User: Which surface of sex-regulated protein janus-B does this 65-residue minibinder cover?

Target: MIIFLISLVFTLDLEFKRNWILIVPNTLHSMPLENIPDVDIDPEGLFKYIMIKITSKSTGDEKLIIRGYKHCKWHKNIFKEAEKKIGTSFSLKCVGGGRINHEPQKKSLFIYGYSQRYGPAKHEQAVNLLQKKYPEYKITYSYDGY

Starting binder: QPLPEESIEQLLDPATPDDVRAAIVRRFLGMSNSEFHDRYGSEALSAYIRVRNRAYPELAGEDYD

Backbone model:
């Protein structure tokens, strides 16, 4: 069903007609920036988080993303894990960090503190990204705490 | 004696020597991070925390980054 619809669109456009799978665009070797999740954090608990500026090496497009994992003891561990998961098609720069208290039973997220290595993230920006993934949540922040 | 805003300008200036940065930070140690952010903004807070943690490591959180 979906393959039929894709084939129909290609025949109507005609620019890459034929077996479109035989046209190997250079983009098949790189993942689009849009496919990198904006938010990847643990589903519950108290954990460190970082904000990362991610830039596509092929297009120069960039965005901010959030990563946070309870099993990472240090903010640098989160950065290293993000590098491994995302791969070398992107340039990553940590732009700050802190902690997240994720309480899914209360539908709440609390973002606070800072990273010693990376300084405080702009927690307001983190709230904006988190609100898109968790639209029903109460999301608050503070620059206080560690 | 400089105004607080003048001290923040010096803190943000890349040419300011480290000992001057540490002296500036010392003037603000009684202020919470939230109050500092509300008054001087995110860029100033980031510089303040970086210099504070380097100059006064006993005030930094427990992080082995």
């Amino acid at each position: 069903m979906i393959i039929f619809l894709i084939s129909l669109v290609f025949t109507l456009d005609l620019e890459f007609k034929r077996n479109w799978i035989l046209i190997v665009p250079n983009t098949l070797h790189s993942m689009p920036l849009e496919n990198i999740p904006d938010v990847d954090i643990d589903p519950e608990g108290l954990f460190k988080y970082i904000m990362i500026k991610i830039t596509s090496k092929s297009t120069g497009d960039e965005k901010l993303i959030i990563r946070g994992y309870k099993h990472c003891k240090w903010h640098k561990n989160i950065f290293k894990e993000a590098e491994k998961k995302i791969g070398t098609s992107f340039s990553l720069k940590c732009v700050g960090g802190g902690r997240i208290n994720h309480e899914p039973q209360k539908k709440s997220l609390f973002i606070y503190g800072y990273s010693q290595r990376y300084g405080p993230a702009k927690h307001e920006q983190a709230v904006n990204l988190l609100q898109k993934k968790y639209p029903e949540y109460k999301i608050t922040y503070s620059y206080d705490g560690y | 004696q400089p105004l607080p805003e003048e001290s923040i300008e010096q803190l943000l200036d890349p040419a300011t020597p480290d000992d001057v940065r540490a002296a500036i930070v010392r003037r603000f140690l009684g202020m919470s991070n939230s109050e500092f952010h509300d008054r001087y903004g995110s860029e100033a807070l980031s510089a303040y925390i970086r210099v504070r943690n380097r100059a006064y490591p006993e005030l930094a959180g427990e992080d082995y980054d």

Advisor: Mostly loops. The binder's helix 3 meets target S142, Y143, D144 and E124, and helix 4 lies across Y114, P120, K122 and Y143. Its C-terminal tail reaches K48, W74, H75, the stretch from Y114 to R117, and Y146. All structures and outcomes here are computed, and none is measured.

User: Each step mutates the incumbent, the best binder so far. What does N33D in helix 3 do?

Advisor: It outperforms the start in silico and becomes the incumbent. Asparagine touches target Y143 and hydrogen-bonds to its backbone, while aspartate keeps only the main-chain bond to D144. Binder S34 gains a bond to the D144 backbone and Y64 meets Q116, though D65 loses a bond to R117. The benefit may come from neighbours settling differently.

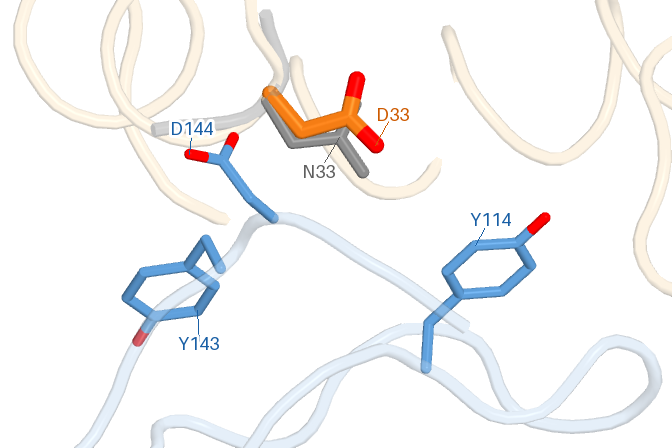
N33D near target Y114, Y143 and D144, with the old side chain gray, the new one orange and target residues blue. Here and below, any dashes link polar atoms that lie close in one sampled model; the text counts only contacts that most of the models share.

User: What about S34L, next door?

Advisor: It is predicted to bind far worse. Serine hydrogen-bonds to target D144 and the Y143 backbone, whereas the leucine variant cannot be placed reliably. A larger side chain probably lacks room so close to the target's main chain.

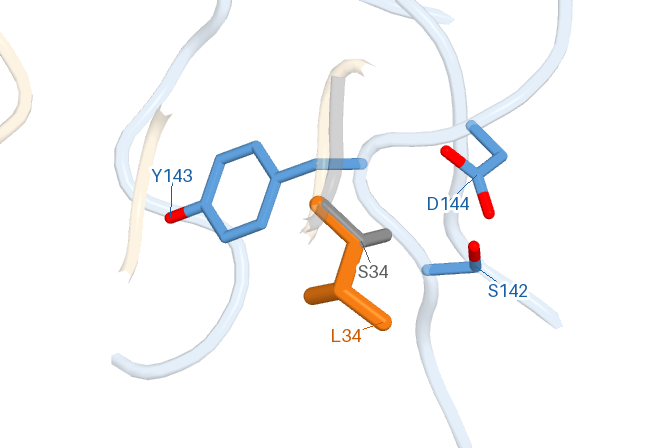
S34L laid onto the earlier design's pose, beside target S142, Y143 and D144.

User: And D65W, at the tip of the tail?

Advisor: This underperforms badly in silico. Aspartate touches target W74 and R117 and hydrogen-bonds to S115 and the backbones of H75 and R117. Tryptophan retains only the W74 contact, which suggests that an aromatic ring cannot replace a compact carboxylate in this polar, basic spot.

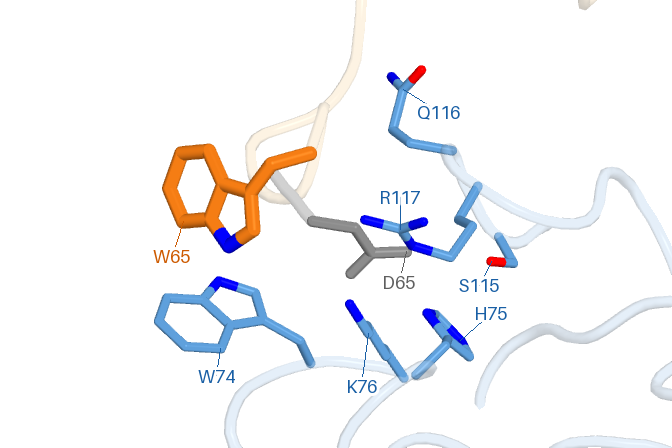
D65W among target W74, H75, S115 and R117.

User: How does S34F fare?

Advisor: Far worse than the incumbent, in predicted binding. No trustworthy pose emerges, and phenylalanine has no hydroxyl for serine's bonds around target Y143 and D144. As with leucine, crowding is a plausible cause.

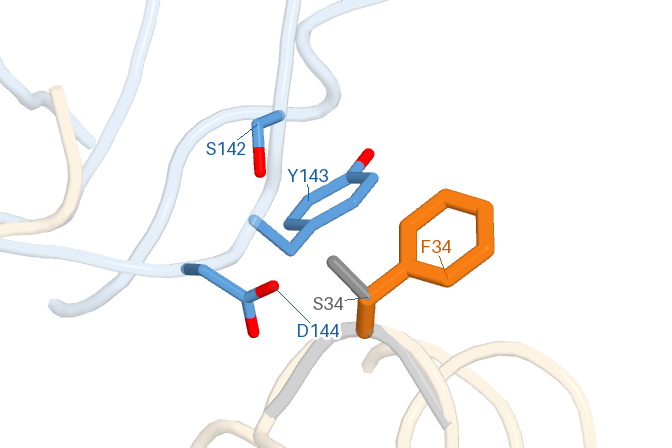
S34F overlaid on the earlier design's pose, with target S142, Y143 and D144.

User: What happens with R52A in helix 4?

Advisor: The variant is predicted to bind much worse. Arginine only grazes target Y114, yet with alanine the binder's placement becomes uncertain. The contacts don't explain this, though arginine might support the binder's own structure.

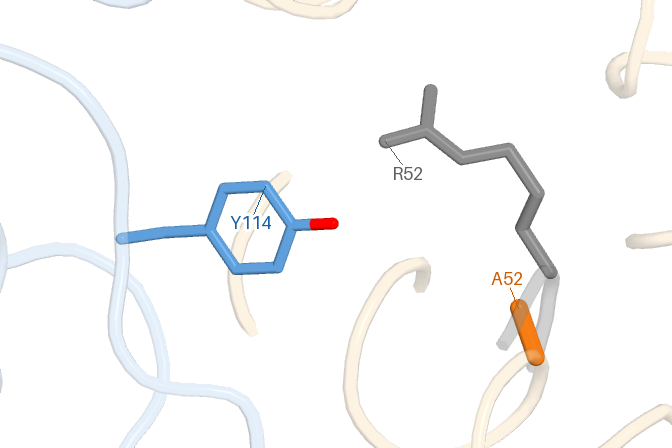
R52A near target Y114.

User: And I49V, in the same helix?

Advisor: It underperforms by a wide margin in silico. Valine still rests against target Y114 and P120, as isoleucine does. Binder N53 gains a bond to the Q116 backbone, while Y64 loses Q116 and D65 loses S115. One carbon fewer may loosen the hydrophobic fit.

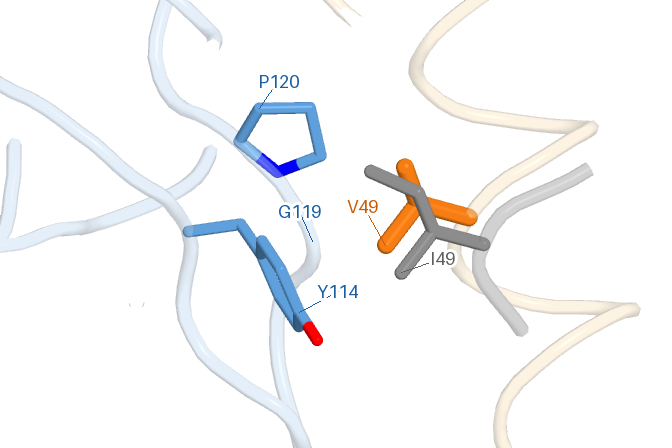
I49V against target Y114, G119 and P120.

User: What does L45V do?

Advisor: Predicted binding is far worse. Leucine in helix 4 nestles against target P120 and Y143, but valine leaves the docking unresolved. Being shorter and less favourable in helices, it probably fits this site poorly.

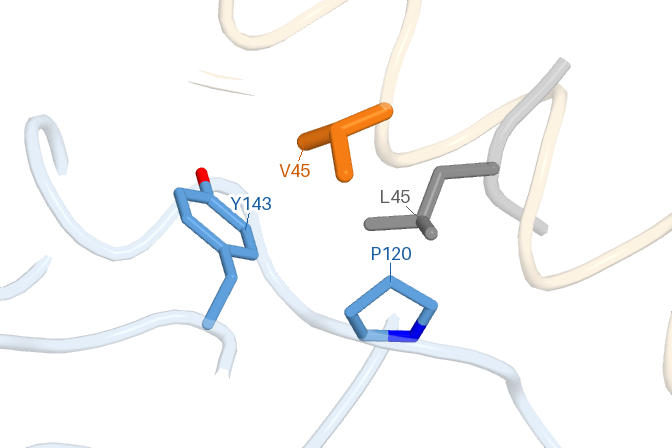
L45V beside target P120 and Y143.

User: How about E62I, in the tail?

Advisor: It performs about the same in silico, so the incumbent stays. Both side chains merely brush target Y146, so this position seems to contribute little. Binder D65 loses its contacts with S115 and R117 at no evident cost.

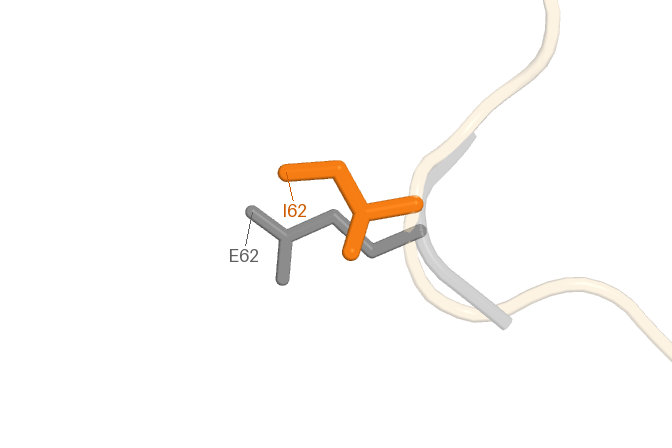
E62I, with no target residue close enough to be drawn.

User: What is the result of L45Y?

Advisor: It is predicted to bind far worse. Tyrosine keeps leucine's contacts with target P120 and Y143 and adds a hydrogen bond to the Y143 backbone. However, binder S34 loses its bond to that backbone, D63 loses one to Y146, and Y64 leaves Q116. With valine also disfavoured, the site appears to suit leucine's size and shape.

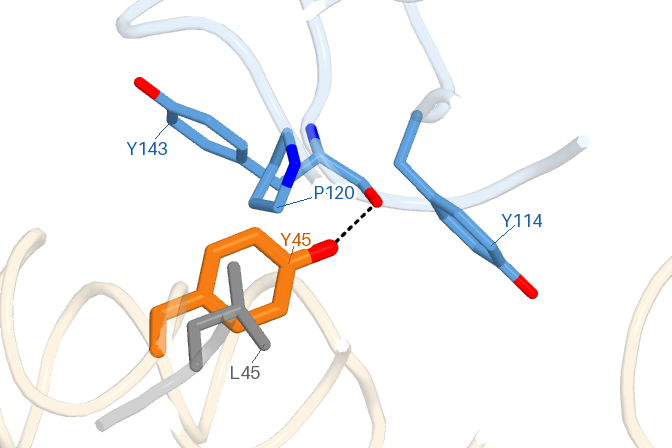
L45Y among target Y114, P120 and Y143.

User: And N53R, further along helix 4?

Advisor: In silico, it underperforms heavily. Asparagine sits at the fringe of target Y114 and Q116, whereas arginine leans on Q116 and bonds to its backbone. Binder G61 loses its own main-chain bond to Q116, so the longer side chain may be displacing the tail.

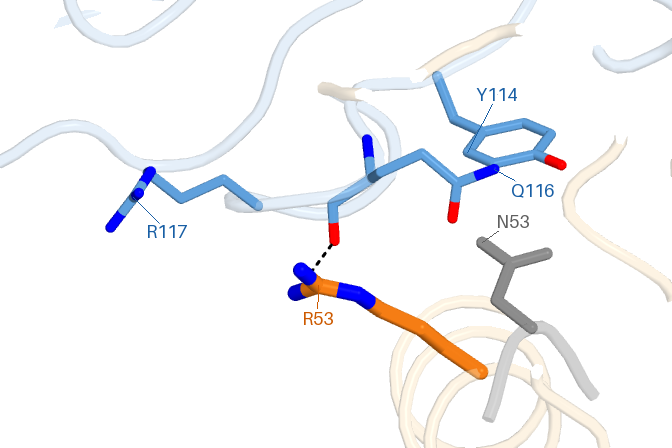
N53R near target Y114, Q116 and R117.

User: What about I49L?

Advisor: Leucine is predicted to bind much worse. Isoleucine's seat against target Y114 and P120 gives way to a complex too uncertain to interpret. The two residues are isomers, so branching seems to matter here as well as size.

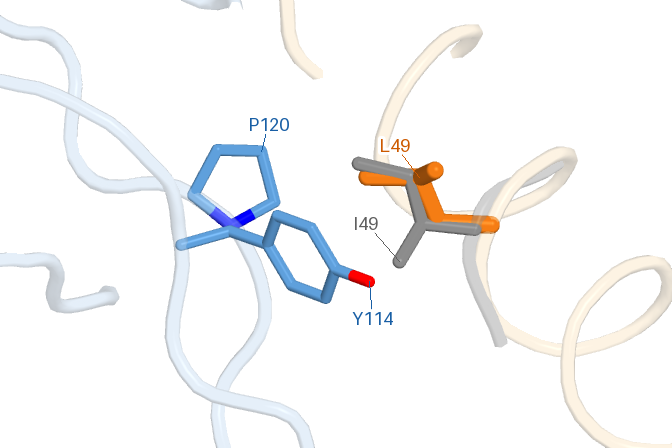
I49L beside target Y114 and P120.

User: How does S32A do, just before helix 3?

Advisor: It underperforms sharply in silico. Serine has only glancing contact with target D144, yet the alanine variant finds no dependable pose. Serine often caps the start of a helix, so losing a cap is a possible reason, but the contacts don't establish it.

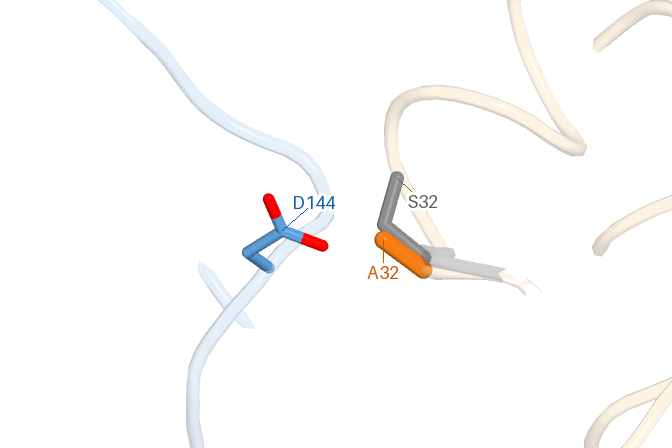
S32A near target D144.

User: And S42E, in helix 4?

Advisor: Its predicted binding is far worse. Glutamate touches target K122, as serine does, but forms no salt bridge, and binder D65 loses W74. An opposite charge nearby guarantees no pairing, and the carboxylate may lose water contacts without compensation.

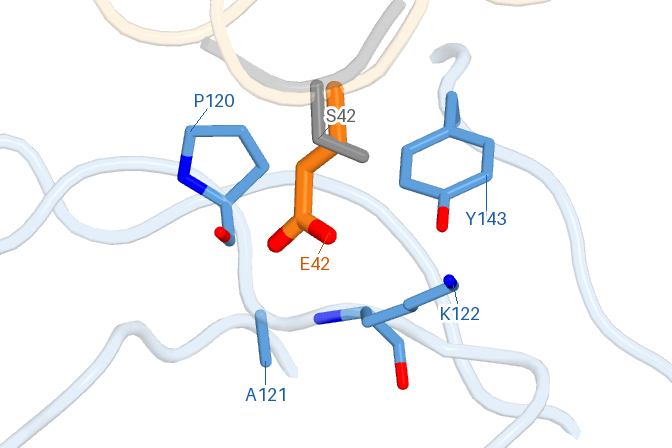
S42E beside target P120, A121, K122 and Y143.

User: What does D33M change?

Advisor: It underperforms the incumbent in silico. Methionine keeps the main-chain bond to target D144 and adds contact with Y143. In the tail, binder A60 replaces G61 in bonding to Q116, D63 loses a bond to Y146, and Y64 leaves Q116. Both asparagine and methionine touch Y143 and trail aspartate, so that contact seems to offer little.

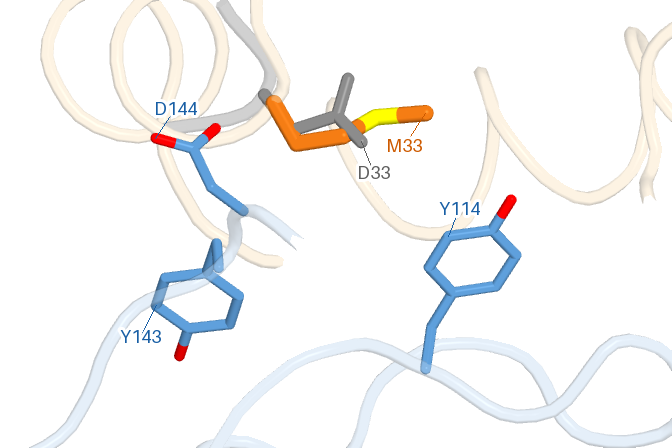
D33M near target Y114, Y143 and D144.

User: How does N53K compare?

Advisor: It is predicted to bind worse. Lysine presses against target Q116, which asparagine scarcely reaches, and binder G61 again loses its bond there. As with arginine, a long, positive side chain appears to compete with the tail.

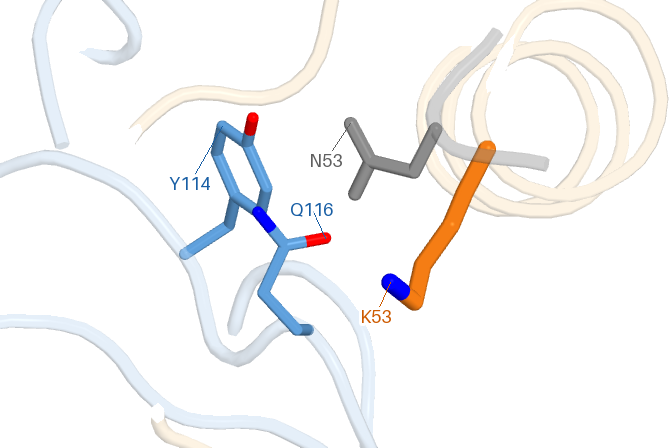
N53K beside target Y114 and Q116.

User: And S42H?

Advisor: It outperforms the incumbent in silico and takes its place, carrying N33D along. Serine touches only target K122, but histidine lies against P120, A121, K122 and Y143 and hydrogen-bonds to the P120 backbone. Binder D65 loses its bond to S115. Unlike glutamate, the ring offers a flat face and a hydrogen-bond donor, which probably suit this niche.

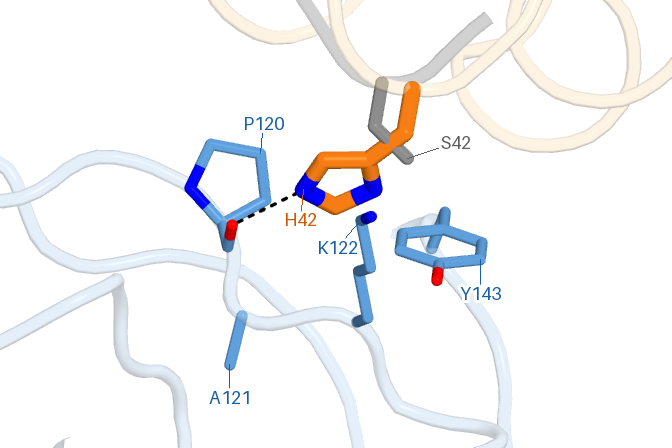
S42H among target P120, A121, K122 and Y143.

User: What happens with I49Y?

Advisor: Tyrosine is predicted to bind far worse. It preserves isoleucine's contacts with target Y114 and P120 and adds a hydrogen bond to the Y143 backbone, so the contacts alone don't explain the drop. Together with valine and leucine, it suggests a site closely matched to isoleucine's shape.

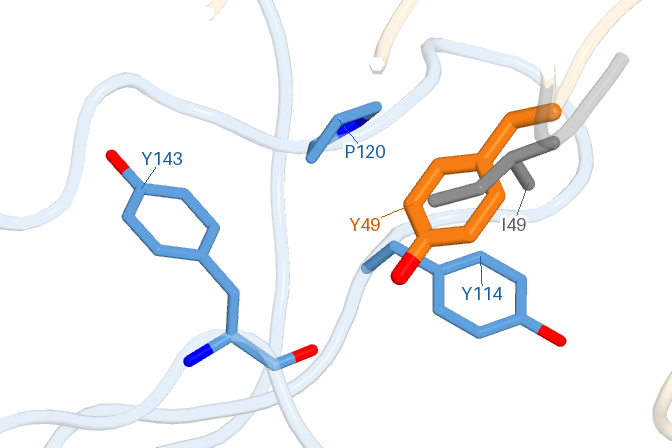
I49Y against target Y114, P120 and Y143.

User: And S34A?

Advisor: Predicted binding is essentially unchanged, and the incumbent stays. Alanine gives up serine's side-chain bonds to target S142, Y143 and D144 but keeps the main-chain bond to D144, while binder S32 gains a bond to D144. Given the leucine and phenylalanine results, smallness seems to matter more than the hydroxyl.

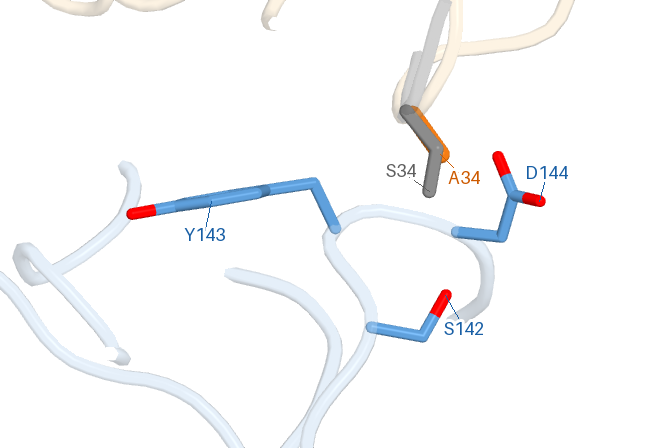
S34A beside target S142, Y143 and D144.

User: Which design comes out best overall?

Advisor: N33D+S42H, which is predicted to bind far better than the start and has a confidently modelled interface.

Final binder: QPLPEESIEQLLDPATPDDVRAAIVRRFLGMSDSEFHDRYGHEALSAYIRVRNRAYPELAGEDYD

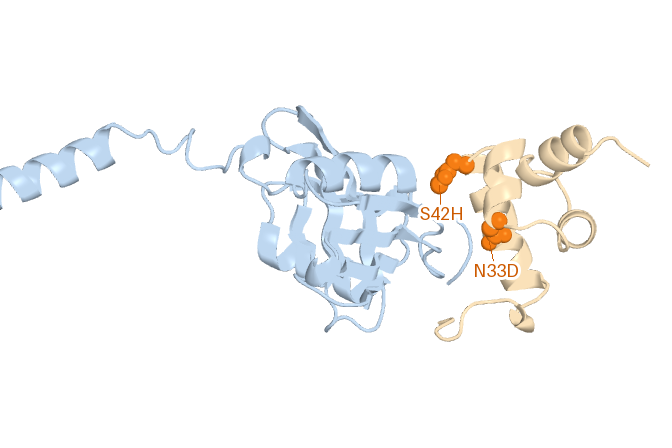
The whole final complex, with the target pale blue, the binder pale orange and the side chains changed by N33D+S42H as orange spheres.

User: So what does this target want from a binder?

Advisor: The predictions favour a closely fitted hydrophobic centre, with binder L45 against target P120 and Y143, and I49 against Y114 and P120. Beside it, they favour histidine at binder position 42, spanning target P120 to K122 and Y143. Near target D144, they prefer aspartate at 33 and a small residue, serine or alanine, at 34.

In the final model, binder H37 also bonds to target Y143, while N53 and G61 hold Q116. The acidic tail pairs D63 with target K48 and D65 with R117, and both touch W74, although D63 is untested. Binder S32 and R52 appear worth keeping despite their slight contact, whereas position 62 tolerates isoleucine.

The predictions disfavour bulk at 34, reshaping 45 or 49, methionine at 33, glutamate at 42, long positive side chains at 53 and tryptophan at 65. They also caution against chasing extra hydrogen bonds at the expense of fit.